Designing a minibinder for RimM

The target is ribosome maturation factor RimM from Eubacteriales.

Target sequence: MLIIGKIVKAQGIKGEVKIIPITDDVLRFNKLKKATVKGQEMTVESSRVQNDCAYVKFKGVDTRNDAELLQNEYVSVAREDAVKLPENTWFIVDILGSKVFVDDKEIGTLTDVMQNAAVDVYVVSDGKNETMFPALKDLIKNVDIDKKTITLDGKRFKEVAVEQV

Starting binder: RFEAMIRFLERDFPGNADARRLIRMMRFFIQQAEEHPGRSSDEDRRAFEEARRYAEREYRRLIAQ

Computed backbone of the complex, before any changes:
């Protein structure tokens, strides 16, 4: 499953929700037929795109109260419905929980990815400290989705990473 | 500049998930700049500047609601 947006509020009184896209292709919401919210597959009855936001009516979400229960939840789609990814890119759901290595030394587990329009920020925890770094191409040497491992270049890591306690 | 925005978000948007995410991102950029002065390539600096501009736009969008 691939995250494509975040529900930020109920829209109106008939169950529509406002979604801020996480993907650069907001127009995909115009063709959206189904999605997953809170681990539950939901059918899209209607959708519209306005001002770089999507407004979606899900089947079974019929009141403002129903829509408010979905606030702050992520909207996901099956991978076959996802926008094509460039080579050497990854879906967030596939890499969360990965063991992260700087060269050969494990530094912790990937616990969060903070997306933005330019460069994502990865958050790694060893249970005591958090380390954050920008997801630069020359920093990330290898991603193995099957083994759940991420390997970073040691030189670049020292140049860009920050540790928080 | 981000420090003032962070303080405003913490005071006026407690418990707001979007504000917390934005604060965390802003703190990263502050700390990254403090710990790594002059070590970033021009390409890295441009990417960081664009990400910082994104954070400023999201701040303005959030407080205008």
């Amino acid at each position: 499953m691939l995250i494509i947006g975040k529900i930020v509020k109920a829209q109106g009184i008939k169950g529509e929700v406002k979604i801020i896209p996480i993907t650069d292709d907001v127009l995909r919401f115009n063709k959206l037929k189904k999605a997953t919210v809170k681990g539950q597959e939901m059918t899209v009855e209607s959708s519209r795109v306005q001002n770089d936001c999507a407004y979606v009516k899900f089947k079974g979400v019929d009141t403002r109260n129903d829509a408010e229960l979905l606030q702050n939840e992520y909207v996901s789609v099956a991978r076959e419905d996802a926008v094509k990814l460039p080579e050497n890119t990854w879906f967030i759901v596939d890499i969360l929980g990965s063991k992260v290595f700087v060269d050969d030394k494990e530094i912790g587990t990937l616990t969060d990815v903070m997306q933005n329009a330019a460069v994502d920020v990865y958050v790694v925890s060893d249970g005591k400290n958090e380390t954050m770094f920008p997801a630069l191409k020359d920093l990330i040497k290898n991603v193995d989705i099957d083994k759940k491992t991420i390997t970073l270049d040691g030189k670049r890591f020292k140049e860009v990473a920050v540790e928080q306690v | 500049r981000f420090e003032a925005m962070i303080r405003f978000l913490e005071r006026d948007f407690p418990g707001n998930a979007d504000a917390r995410r934005l604060i965390r991102m802003m703190r990263f950029f502050i700390q990254q700049a403090e710990e790594h002065p002059g070590r970033s390539s021009d390409e890295d600096r441009r990417a960081f500047e664009e990400a910082r501009r994104y954070a400023e736009r999201e701040y303005r969008r959030l407080i205008a609601q």

All structures and binding effects here are computed estimates, and none has been tested experimentally.

1. H36V with Y54W is a probable wash for binding. On the binder's second helix, H36 hydrogen-bonds to the backbone of target E159 and A161. Valine cannot, and keeps only a contact with E159. On the third helix, tryptophan lies against target N116 and A117, much as tyrosine does. The lost bonds carry no evident net cost, and we keep the starting design as our baseline.

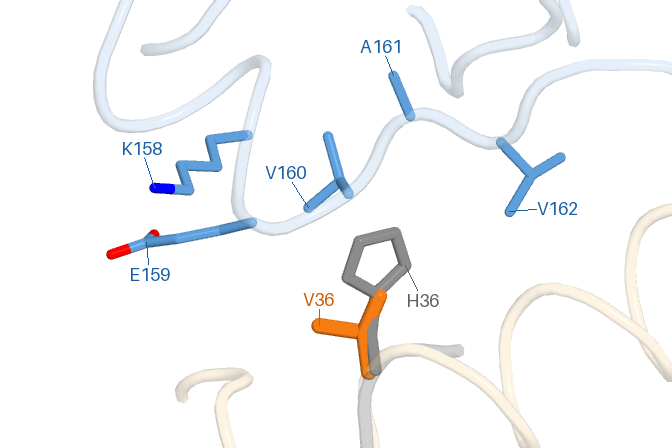
H36V beside target residues K158 to V162, with the old side chain gray, the new one orange and the target blue. These views use one predicted model apiece and draw its polar contacts as dashes; the description keeps to bonds found in a majority of the models.

2. Applied to the baseline, F28Y with E35N is predicted to disfavor binding. F28, on the second helix, nestles among target V121, M132, F133, P134 and V162. Tyrosine gains a hydrogen bond to the V160 backbone but gives up F133 and P134, while N35 only grazes V162. A hydroxyl may suit this greasy patch poorly, though either mutation could be responsible.

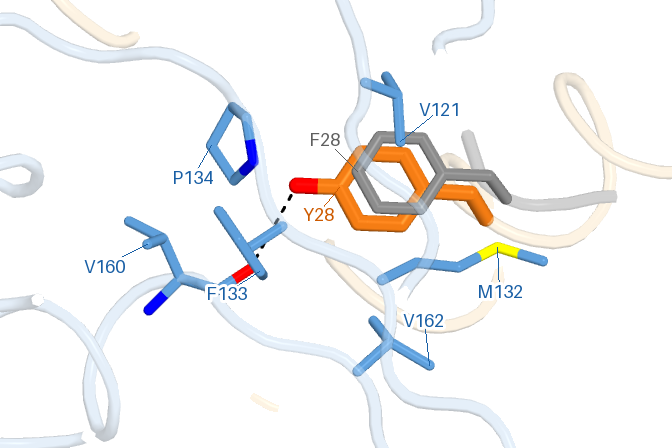
F28Y among target V121, M132, F133, P134, V160 and V162.

3. We try M25W, and binding drops, per the model. Both side chains reach from the second helix to target M114 and N116, so the contacts leave the drop unexplained. Perhaps flexible methionine fits here more easily than a broad, rigid ring.

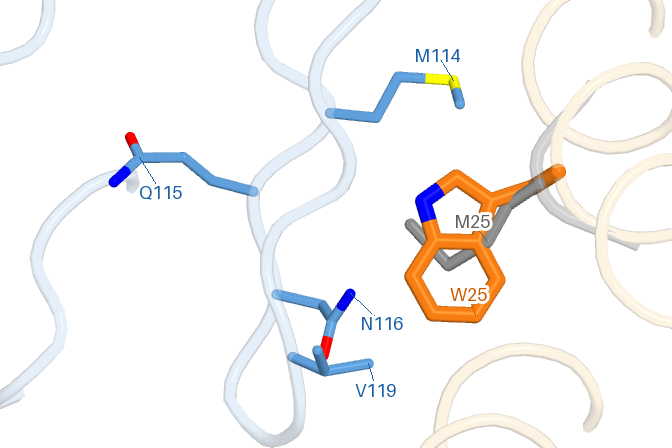
M25W near target M114, Q115, N116 and V119.

4. In mutant A17P, predicted binding is preserved. Neither residue makes a lasting contact with the target, and the position lies near the start of the second helix, where proline is often tolerated. The baseline stands.

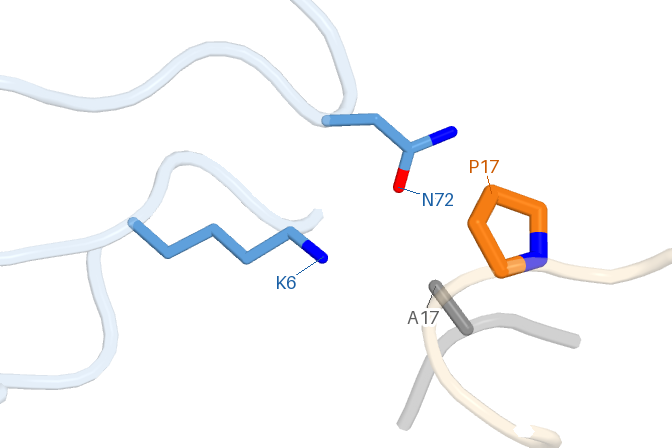
A17P with target K6 and N72.

5. For R24Y with A47V, the predicted outcome is a large loss of affinity. In the baseline, binder R24 forms salt bridges with target D112 and E130 and rests against M114 and V123, while A47 merely brushes A118 and V119. The mutant cannot be placed reliably, so we have no new contacts to read. Losing the positive charge is a plausible cause, but it is not tested alone.

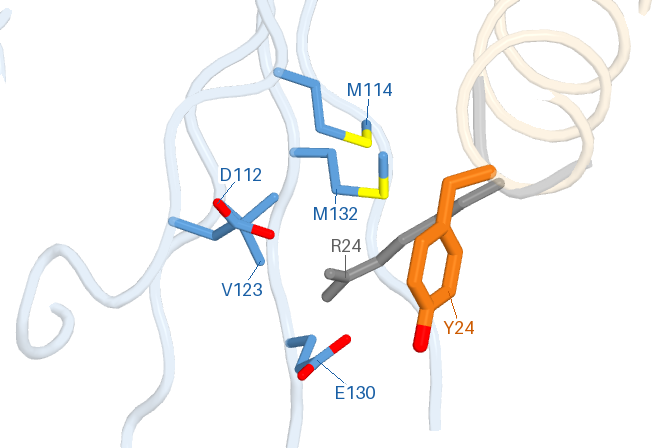
R24Y, laid onto the earlier pose, near target D112, M114, V123 and E130.

6. Y54D is a probable improvement in binding. Like tyrosine, aspartate touches the target loop at N116 and A117, but it adds hydrogen bonds to N116 and the A117 backbone. The backbone of binder A51 now bonds to N116 too. A short hydrogen-bond acceptor appears to suit this polar loop better than a ring does. This mutant becomes the baseline.

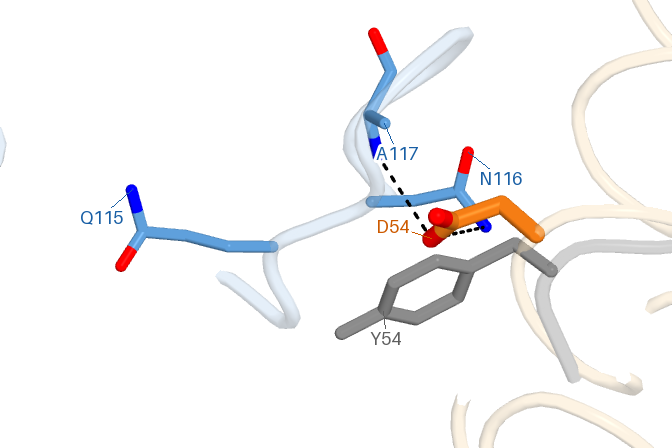
Y54D beside target Q115, N116 and A117.

7. Applied to the new baseline, F28A with D44S is predicted to disfavor binding strongly. Alanine removes the ring from the target's hydrophobic patch, and serine removes the charge that pairs with target R156. No trustworthy binding arrangement emerges. Either loss could matter, and we cannot separate them.

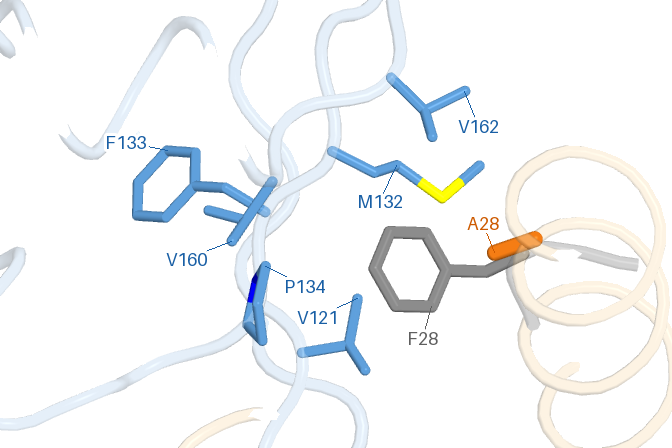
F28A, laid onto the earlier pose, among target V121, M132, F133, P134 and V162.

8. We try Q31R with Q32L, and binding rises, per the model. On the second helix, R31 retains glutamine's contact with target V162 and its hydrogen bond to the E163 backbone. L32 settles against V160, whereas Q32 touches V162, and binder F48 picks up target L136. Better burial of nonpolar surface may explain the gain, although arginine could also suit this acidic stretch. We carry both forward.

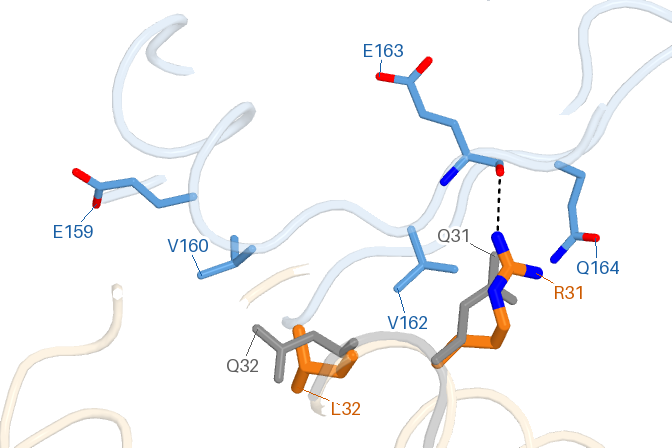
Q31R and Q32L beside target E159, V160, V162, E163 and Q164.

9. In mutant R21V with R24K, predicted binding is about unchanged. Binder R21 has a salt bridge to target D112 and a hydrogen bond to the V113 backbone, and valine trades these for contact with M114. K24 keeps E130, M114 and M132 but lets go of D112 and V123. New nonpolar contacts, including binder F48 with target V160, may offset the losses. We keep the baseline.

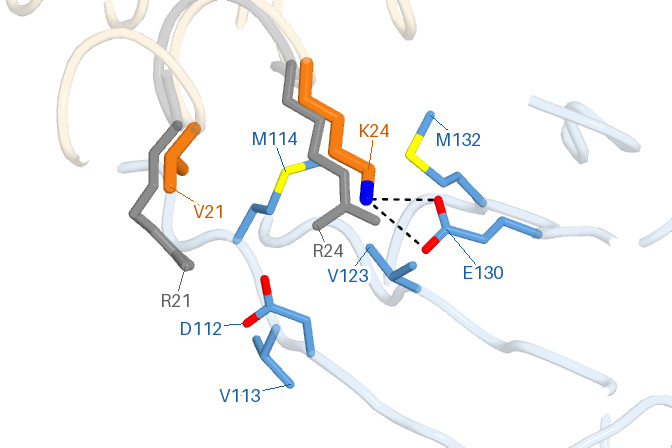
R21V and R24K near target D112, V113, M114, V123, E130 and M132.

10. For D18E with R24K, the predicted outcome is a gain of affinity. Binder D18 pairs with target K6 in the starting design, but by now neither it nor E18 holds a steady contact. K24 behaves as in the previous mutant, this time with R21 still available for target D112. The contacts offer no clear reason for the gain. Both mutations join the baseline.

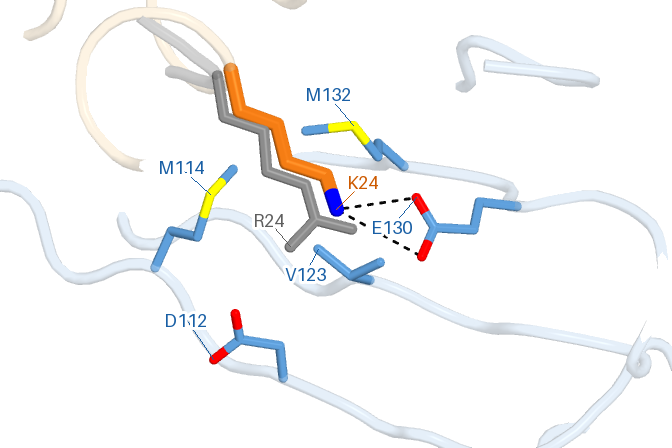
R24K near target D112, M114, V123, E130 and M132.

11. K24E with F48Y is a probable impairment of binding. Glutamate loses the salt bridge to target E130 and puts a negative charge close to D112, where we expect repulsion. On the third helix, F48 touches target P134, L136 and V160, but tyrosine keeps only P134. Both changes look unfavorable, so we blame neither alone.

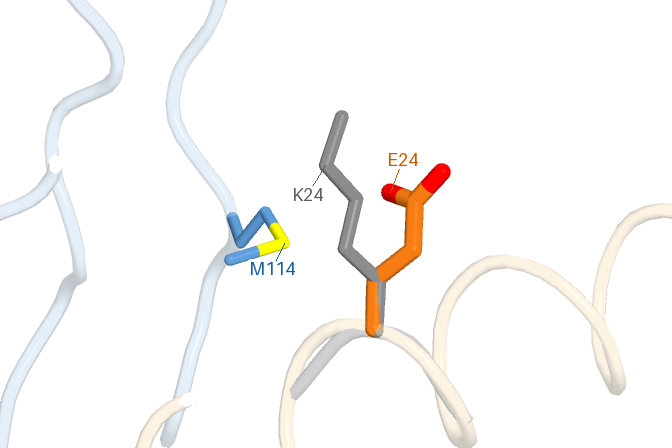
K24E beside target M114, with the old binder laid onto the new pose.

12. Applied to the baseline, P37G with A47L is predicted to favor binding. Position 37, at the end of the second helix, stays clear of the target with either residue. On the third, leucine makes firm contact with target A118 and V119, which alanine scarcely reaches, while binder E50 leaves A118. Filling that gap is a reasonable explanation, though glycine's flexibility could contribute. We adopt both.

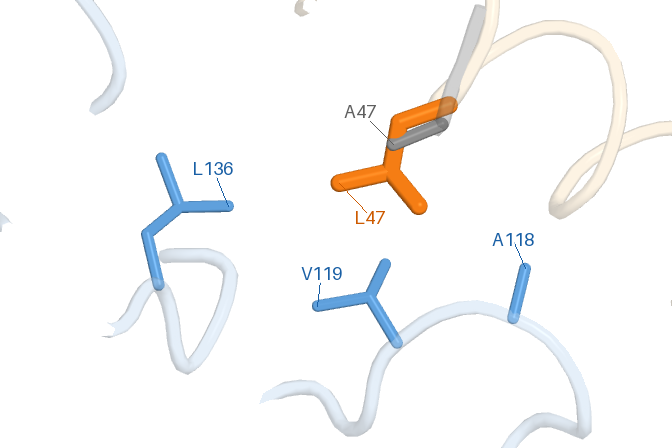
A47L beside target A118, V119 and L136.

13. We try L32Q with D54E, and binding falls, per the model. Returning to glutamine leaves only a glancing contact with target V160 and its neighbors. E54 keeps aspartate's charge and still touches target A117, but loses the hydrogen bonds to the loop. This suggests that length matters at position 54, although the loss of leucine may also count.

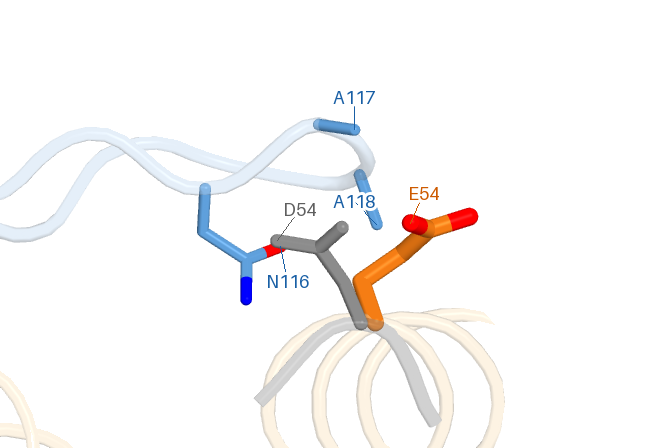
D54E beside target N116, A117 and A118.

14. In mutant L47F with A55S, predicted binding is diminished. F47 keeps target A118 and V119 and extends to L136, but neighboring binder F48 loses L136, so the larger ring may simply compete with it. Position 55 hardly meets target N116 as either alanine or serine, and its part is unclear.

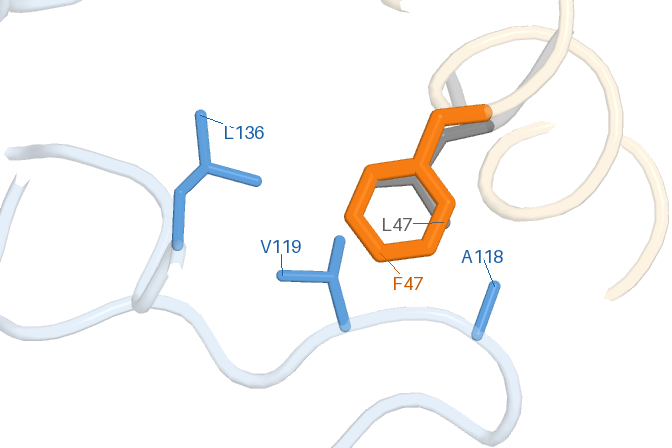
L47F beside target A118, V119 and L136.

15. For F29M with L32K, the predicted outcome is a loss of affinity. On the second helix, F29 leans on target V121, whereas methionine only skims N116. K32 still touches V160 but brings a charge to a nonpolar contact, and binder F48 shifts from target L136 to V119. Together, they probably weaken the hydrophobic interface.

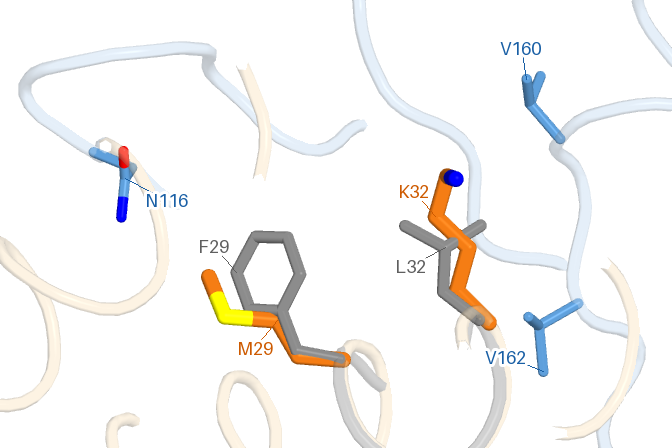
L32K and F29M near target N116, V160 and V162, with the old binder laid onto the new pose.

16. M25R with R31P is a probable severe impairment of binding. M25 now rests against target M114 and V121, and arginine abandons both for N116. P31 keeps V162 but loses the bond to the E163 backbone, and proline this far into a helix tends to distort it. The binder shifts on the target, and its H36 loses hold of E159 and V160. Either mutation could drive that movement.

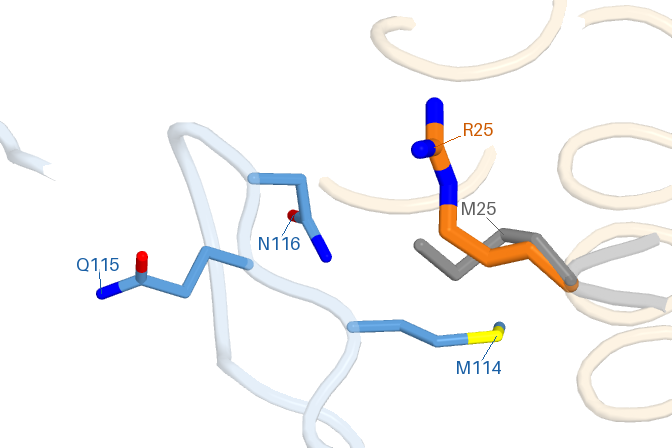
M25R near target M114, Q115 and N116, with the old binder laid onto the new pose.

17. Applied to the baseline, R21G with F29Y is predicted to disfavor binding. Glycine gives up arginine's bonds to target D112 and V113, while Y29 only brushes V119 and V121. Mutant 9 tolerates losing R21, but there valine supplies a contact with M114. Glycine offers little in exchange and may loosen the helix, though the weaker contact at 29 could equally be the cause.

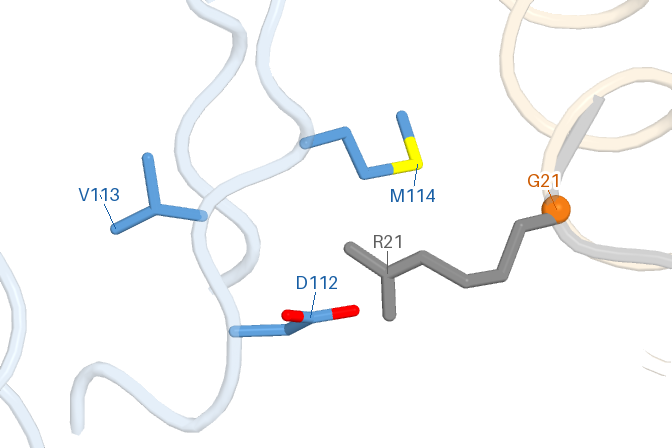
R21G beside target D112, V113 and M114.

18. We try H36I with D54W, and binding declines, per the model. Isoleucine stays against target E159 and V160 without histidine's backbone hydrogen bonds. Tryptophan covers N116 and A117, but the bonds from binder D54 and A51 disappear. The similar pair in mutant 1 is neutral, and there the baseline has no aspartate to lose, which points toward position 54 without isolating it.

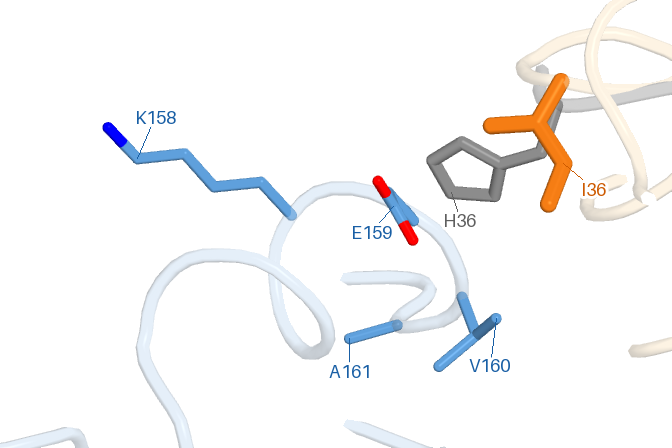
H36I beside target K158, E159, V160 and A161.

The best design is mutant 12, which carries D18E, R24K, Q31R, Q32L, P37G, A47L and Y54D. Its interface is modeled with confidence, and it is predicted to bind far better than the starting design.

Final binder: RFEAMIRFLERDFPGNAEARRLIKMMRFFIRLAEEHGGRSSDEDRRLFEEARRDAEREYRRLIAQ

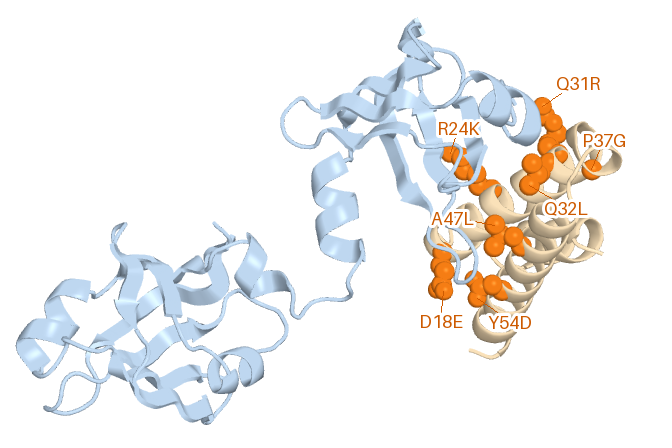
The final complex, with the target pale blue, the binder pale orange and side chains that differ from the start as orange spheres.

So what does RimM want from a binder? The predictions favor a hydrophobic center, with binder F28 against target V121, M132, F133 and V162, supported by M25 and F29, and F48 against P134, L136 and V160. They favor leucine at binder position 32 for target V160, and at 47 for A118 and V119.

Around that center, they favor positive residues at binder positions 21 and 24, facing target D112 and E130, and a short aspartate at 54 that hydrogen-bonds to N116 and A117. Binder D44 pairs with target R156, while R31 and H36 bond to the target backbone, although R21 and H36 can each be replaced in a neutral double mutant.

The predictions argue against tryptophan at 25, a large ring at 54, tyrosine in place of the interface phenylalanines, a small side chain at 28, polar residues at 32, loss of the positive charge at 24 and proline in mid-helix. Only M25W and Y54D isolate such effects, so the other preferences are inferences from paired mutations.